Student: A glutamate on the target sits among lysines, greasy side chains and another glutamate from a 94-residue minibinder. The target is the molecular chaperone Tir from an Ignavibacteria bacterium, possibly just one domain.

Target: MQSEQLNIKNLVEEACEILNTKYSVEEDVYLIEVTTEEDNSVEVSIYQSIDSFDVEKIDCTVTIGPIVKNLDLLYTFLKNNFELDYGSFAIINEDGVDLLIMVDSLLLESCSAEDLASVVLYMAEVSHDTEALLMKYS

Starting binder: GRRRTVDELREEMRKRRNKVLILIKLMIKARAGVKRLKEAIADIFKQVVSEKGALDDDMLKEIYDKLKAELPDNPFVKGLTYEEFKRLYDEAKQ

Tutor: That is the target's Glu83. Every structure and outcome here is computed rather than measured. Mutations are in the binder, and each variant is compared with the parent sequence, the best design so far.

Student: Binder Arg3 pairs with target Glu14 and rests on Ile18, while binder Val20 lies against Glu83. Does Arg3Gln+Val20His make it stickier?

Tutor: No, it is predicted to be far less sticky, with no reliable placement. Losing a charge pair or crowding Glu83 could be responsible.

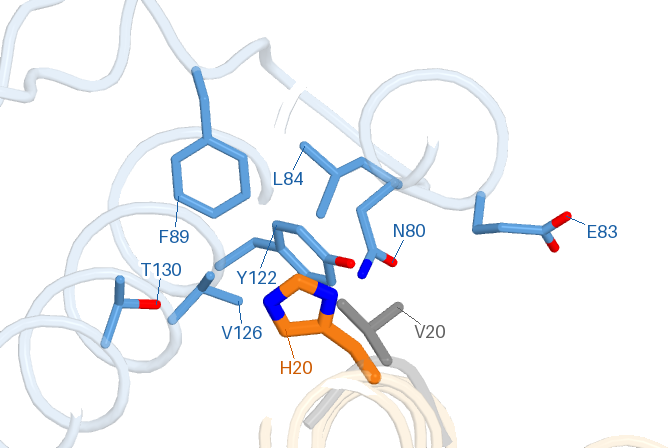
Val20His near target Glu83 and Leu84, with the old side chain gray, the new one orange and target residues blue. In every panel, a dashed line is a polar contact in that particular model; the description keeps to bonds found in a majority of the models.

Student: Binder Arg2 has no steady partner, and binder Glu62 sits near the like-charged Glu83. Does Arg2Glu+Glu62Gln retain, exceed or fall short of the parent's binding?

Tutor: It falls short in the prediction, and its position is uncertain. Extra negative charge at position 2 may suit this acidic target poorly, but the effects can't be separated.

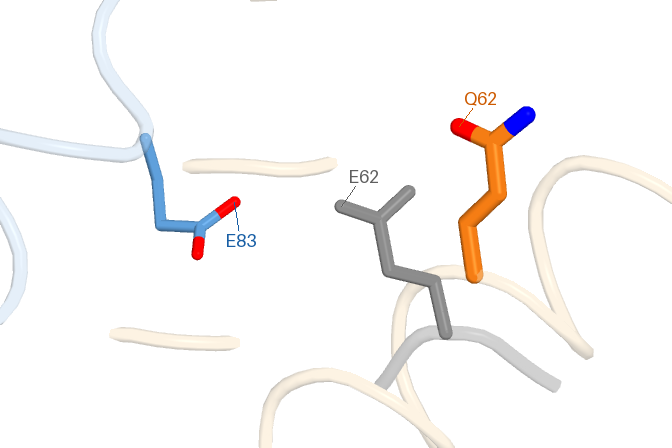
Glu62Gln beside target Glu83, with the variant laid onto the earlier design's pose.

Student: Binder Lys19 forms a salt bridge with Glu83. Should we expect Lys19Asn to improve things?

Tutor: No, expect a large decline. No convincing complex emerges, probably because short, neutral asparagine cannot replace that bridge.

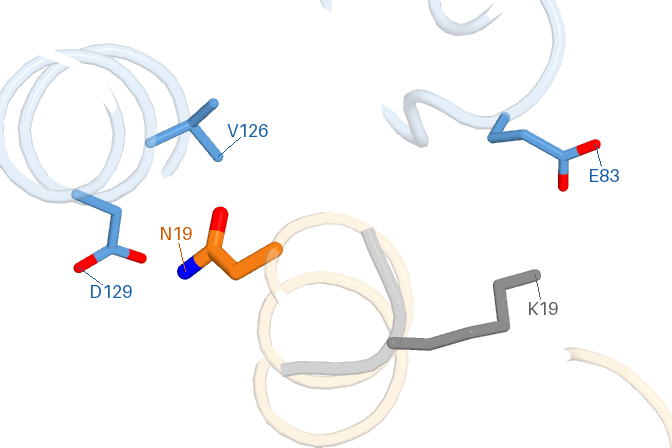
Lys19Asn with target Glu83, the variant laid onto the earlier design's pose.

Student: Binder Arg17 bridges to target Glu37, Glu125 and Asp129. Is Arg17Asn favourable or unfavourable?

Tutor: Strongly unfavourable, as modelled, with no settled arrangement. That acidic cluster likely needs arginine's reach and positive charge.

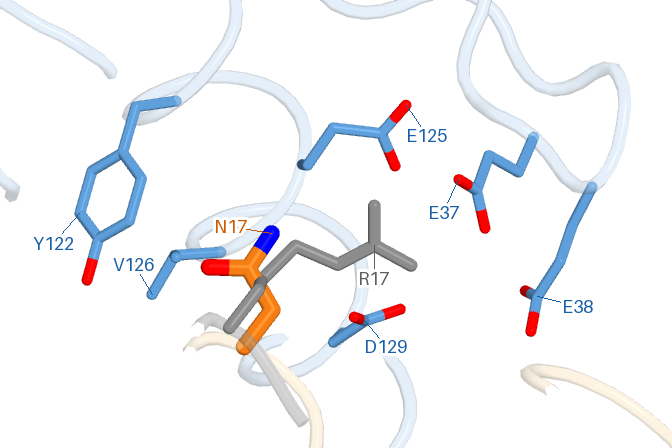
Arg17Asn with target Glu37, Glu125 and Asp129.

Student: Binder Leu23 touches Glu83, and binder Ile24 nestles against target Phe77, Asn80, Phe89 and Leu133. Is Leu23Tyr+Ile24Tyr stickier?

Tutor: No, predicted binding is much weaker, and the docking is unreliable. The rings may be too bulky here, though either alone could be the trouble.

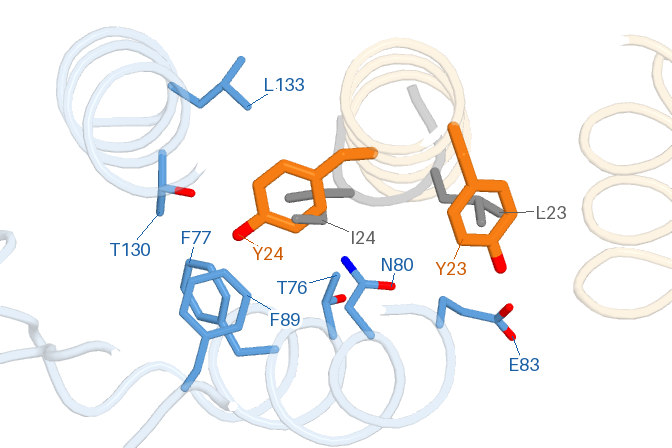
Leu23Tyr+Ile24Tyr with target Phe77, Asn80, Glu83 and Phe89.

Student: Binder Lys66 both leans on Glu83 and pairs with its charge. How does Lys66Arg compare with the parent?

Tutor: Its computed binding falls short, without a trustworthy pose. The charge is unchanged, so perhaps arginine's broader tip fits poorly.

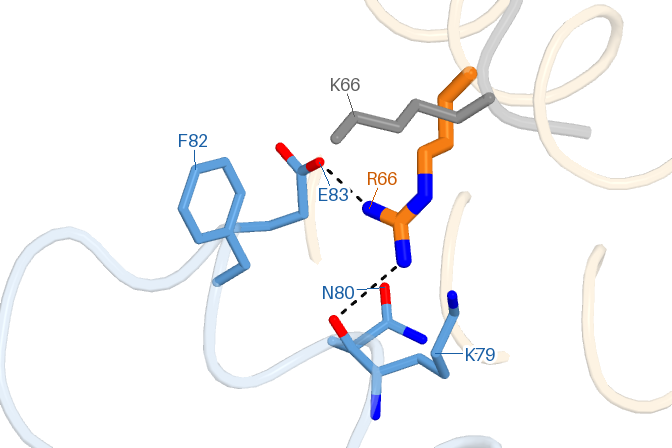
Lys66Arg near target Phe82 and Glu83.

Student: Should we expect improvement from Lys66Leu, at that same contact with Glu83?

Tutor: No, expect no meaningful change. Leucine still rests on Glu83 without the salt bridge, suggesting that fit matters more than charge here. The parent keeps its lysine.

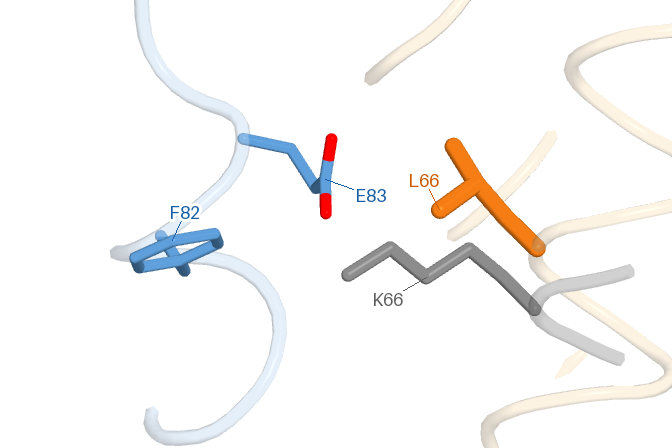
Lys66Leu beside target Phe82 and Glu83.

Student: Binder Arg3 pairs with target Glu14, and binder Glu70 with target Lys79. Is Arg3Met+Glu70Ala favourable?

Tutor: It is predicted to be unfavourable, and where it sits is unclear. Both mutations remove salt-bridging groups, so either might account for that.

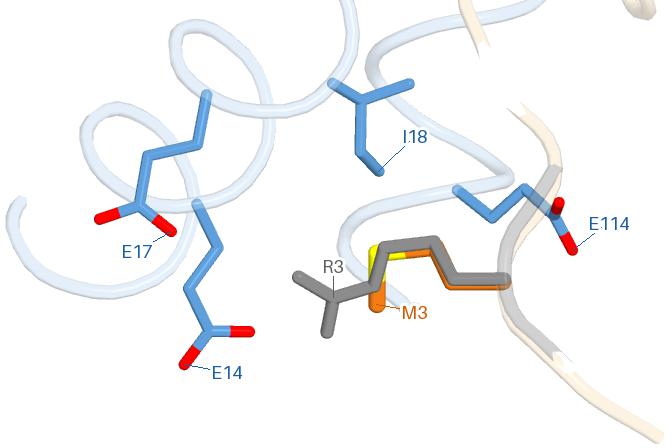
Arg3Met near target Glu14 and Ile18.

Student: Binder Ile28 contacts target Leu73, Thr76, Leu133 and Tyr137, while binder Glu62 neighbours Glu83. Does Ile28Asp+Glu62Gln add stickiness?

Tutor: No, it is modelled as less sticky, with no dependable complex. Burying aspartate in a greasy patch is plausibly costly, but that mutation isn't isolated.

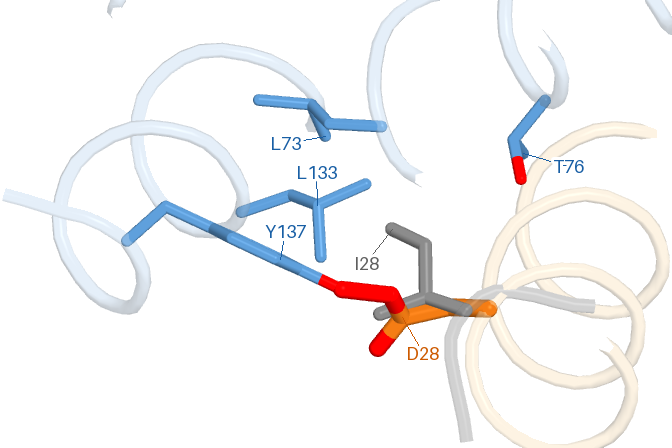
Ile28Asp with target Leu73, Thr76, Leu133 and Tyr137.

Student: Binder Met13 lies on target Leu121 and Tyr122. Does Met13Phe match the parent, beat it or fall short?

Tutor: It falls short in predicted binding and finds no clear placement. A rigid ring may not settle where flexible methionine does.

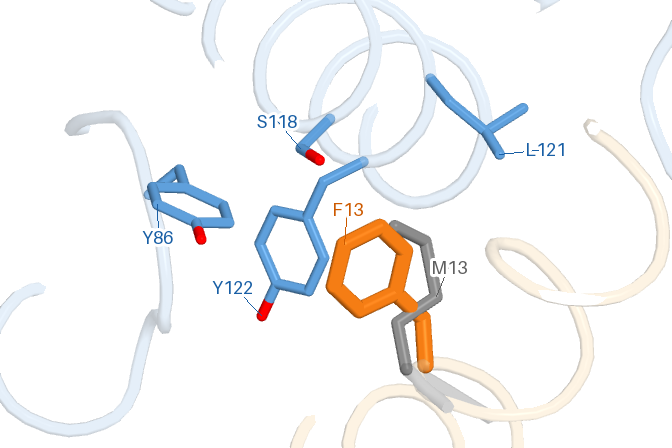
Met13Phe near target Leu121 and Tyr122.

Student: Binder Leu21 sits against target Asp129. Would Leu21Phe be an improvement?

Tutor: No, expect a decline. The pose becomes uncertain, possibly because the larger ring crowds the target's helix.

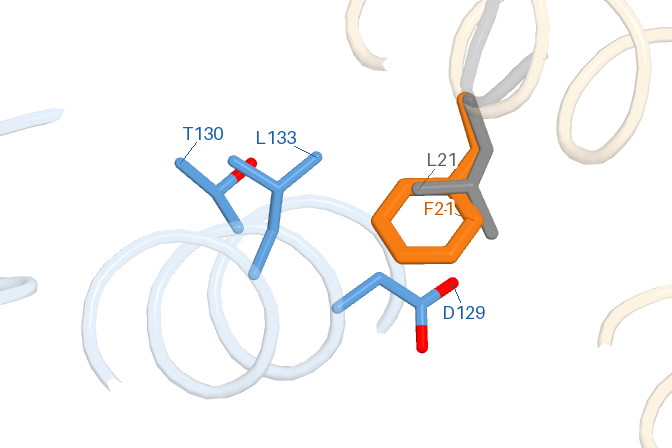
Leu21Phe with target Asp129, Thr130 and Leu133.

Student: Binder Arg17 meets the acidic cluster, and binder Arg31 touches target Asp72 and Tyr75. Which way does Arg17Met+Arg31Gly go?

Tutor: It is computed to be strongly unfavourable, with no credible docking. Methionine offers length without charge, which fits the asparagine result, but glycine could also weaken the binder's helix.

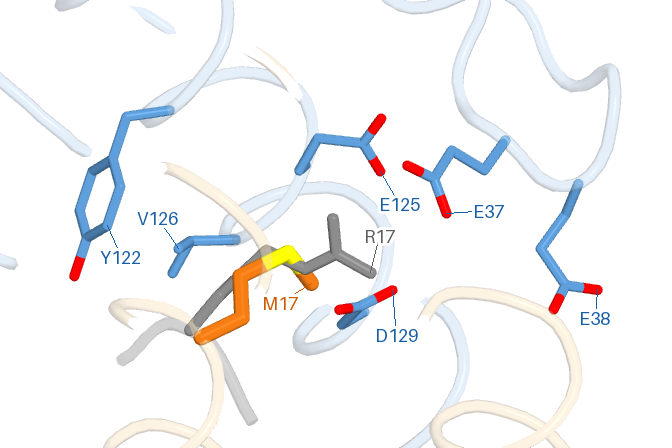
Arg17Met with target Glu37, Glu125 and Asp129.

Student: Binder Glu62 still faces the negative charge of Glu83. Does Glu62Tyr make the binder stickier?

Tutor: Yes, far stickier in the prediction, and this becomes the parent sequence. Tyrosine hydrogen-bonds to Glu83 and lies against it, and binder Leu9 reaches target Leu121, though the Arg3 salt bridge drops out. Replacing repulsion with direct contact probably explains the gain. Neutralising the charge may not suffice, since both Glu62Gln variants did worse, albeit with other mutations.

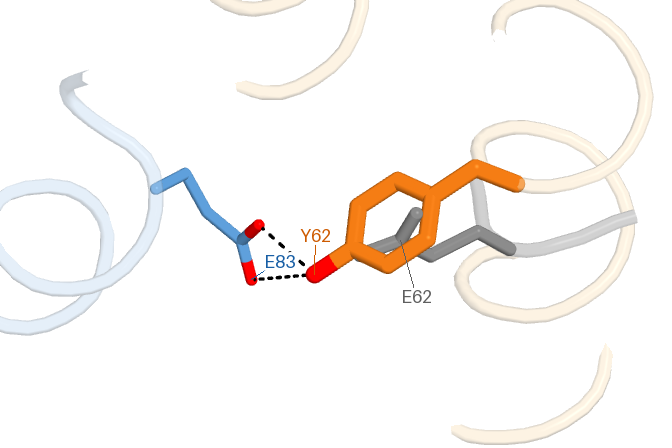
Glu62Tyr beside target Glu83.

Student: Binder Arg16 pairs with target Asp85 and touches Tyr122, while binder Glu51 has no steady partner. Does Arg16Ser+Glu51Arg retain, exceed or fall short of this parent?

Tutor: It exceeds it in modelled binding, so both mutations carry forward. Ser16 hydrogen-bonds to Asp85 and Tyr122, Arg51 forms a salt bridge with target Asp129, and Arg3 regains its bridge. A compact polar fit and a better charge match could each help, and neither can claim the credit alone.

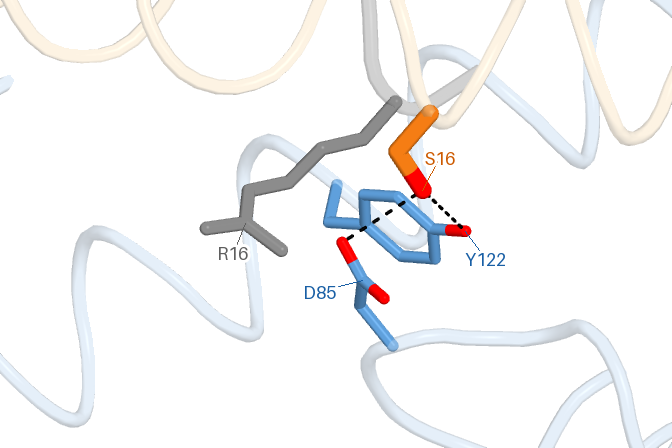
Arg16Ser with target Asp85 and Tyr122.

Student: Binder Lys25 rests on target Leu133, close to the like-charged Lys136. Should we expect Lys25Phe to help?

Tutor: Yes, improvement is expected, and it joins the parent sequence. The ring covers Leu133 and target Tyr137, although binder Ile28 loses touch with Tyr137. It likely suits this hydrophobic surface while removing the repulsion.

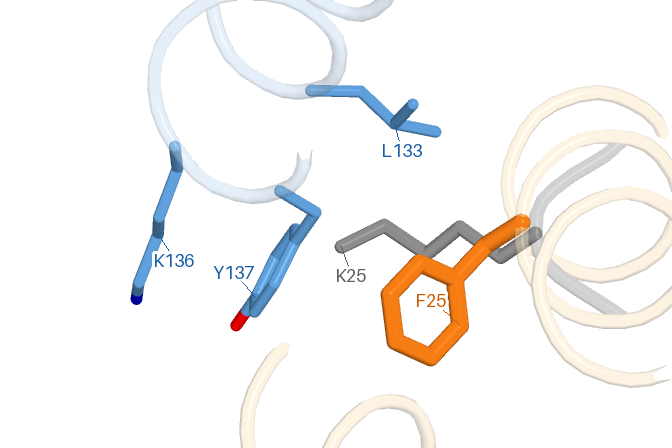
Lys25Phe with target Leu133, Lys136 and Tyr137.

Student: Binder Met13 still lies on Leu121 and Tyr122, and binder Met59 makes no lasting target contact. Is Met13Gln+Met59Leu favourable?

Tutor: Unfavourable, by prediction. Gln13 hydrogen-bonds to the target's backbone at Ser118 and to Tyr122, but leaves Leu121. Leu59 makes no steady contact either. Lost hydrophobic packing is one possible cause.

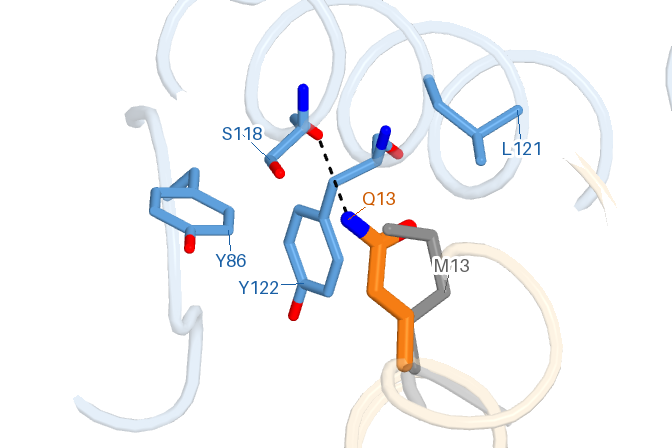
Met13Gln with target Ser118, Leu121 and Tyr122.

Student: Is Met13Gln alone stickier than methionine on Leu121 and Tyr122?

Tutor: No, it is predicted to be less sticky, so this mutation is enough to hurt. The same hydrogen bonds form, apparently without repaying the loss of Leu121. Binder Arg17 also loses a salt bridge with target Glu38, which Arg51 picks up.

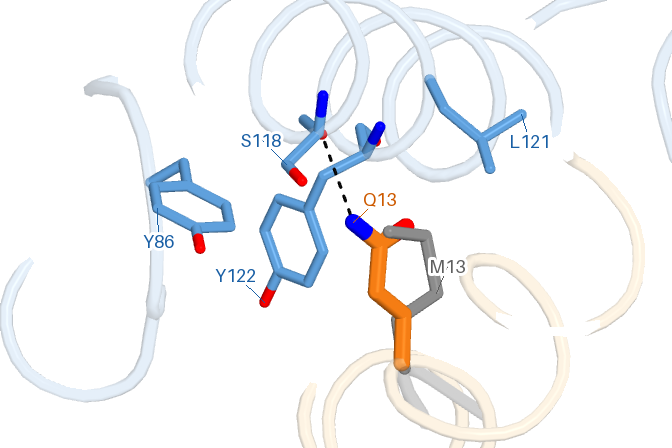
Met13Gln alone, near target Ser118, Leu121 and Tyr122.

Student: Binder Ser50 has no regular partner. With Met13 again replaced on Leu121 and Tyr122, how does Met13Gln+Ser50Lys compare?

Tutor: Its computed binding falls short. Lys50 finds no partner, and Gln13 behaves as before. Arg17 keeps Glu38 this time, which points to the missing Leu121 contact as the likelier cause.

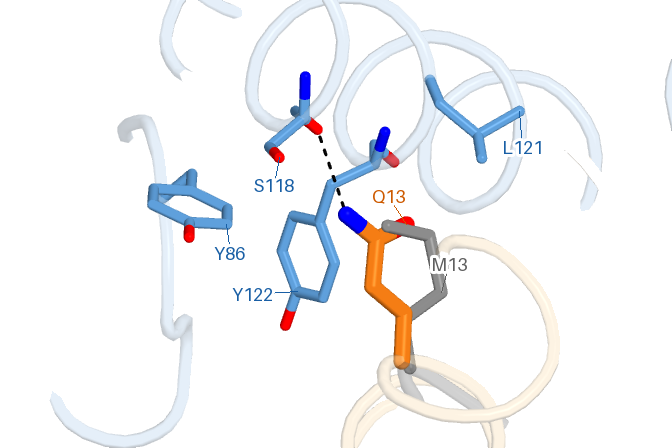
Met13Gln in the Ser50Lys variant, with target Leu121 and Tyr122.

Student: Which design comes out best overall?

Tutor: The one carrying Arg16Ser+Lys25Phe+Glu51Arg+Glu62Tyr. Its modelled interface is confident, and it is predicted to bind far better than the starting design.

Final binder: GRRRTVDELREEMRKSRNKVLILIFLMIKARAGVKRLKEAIADIFKQVVSRKGALDDDMLKYIYDKLKAELPDNPFVKGLTYEEFKRLYDEAKQ

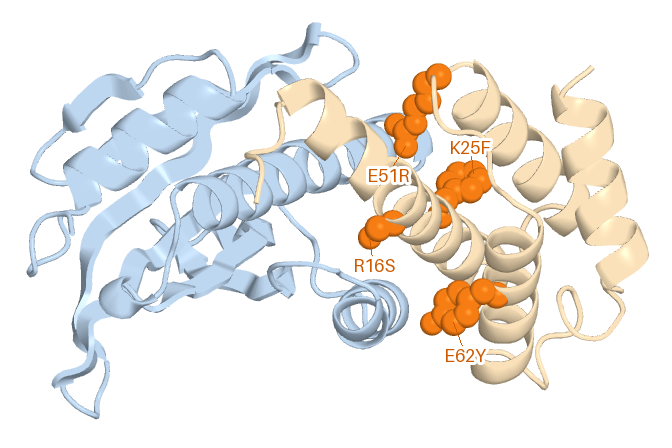
The whole final complex, with the target pale blue, the binder pale orange and side chains that differ from the start as orange spheres.

Student: So what does this target want from a binder?

Tutor: The predictions favor positive charge aimed at its acids: binder Arg17 in the cluster of Glu37, Glu38, Glu125 and Asp129, and Lys19 at Glu83. Beside Glu83, they favor tyrosine at binder position 62, while position 66 accepts lysine or leucine. Ser16 and Arg51 are supported as a pair.

For packing, they favor flexible, greasy Met13 on target Leu121 and Tyr122, Leu21 against Asp129, and aromatic Phe25 on Leu133 and Tyr137. Binder Ile24 and Ile28 seem worth keeping, though that evidence comes from combined mutations.

They argue against neutral replacements at binder positions 17 and 19, phenylalanine at 13 or 21, arginine at 66, and like charges facing Glu83 or Lys136. They also disfavor trading the hydrophobic contact at position 13 for hydrogen bonds.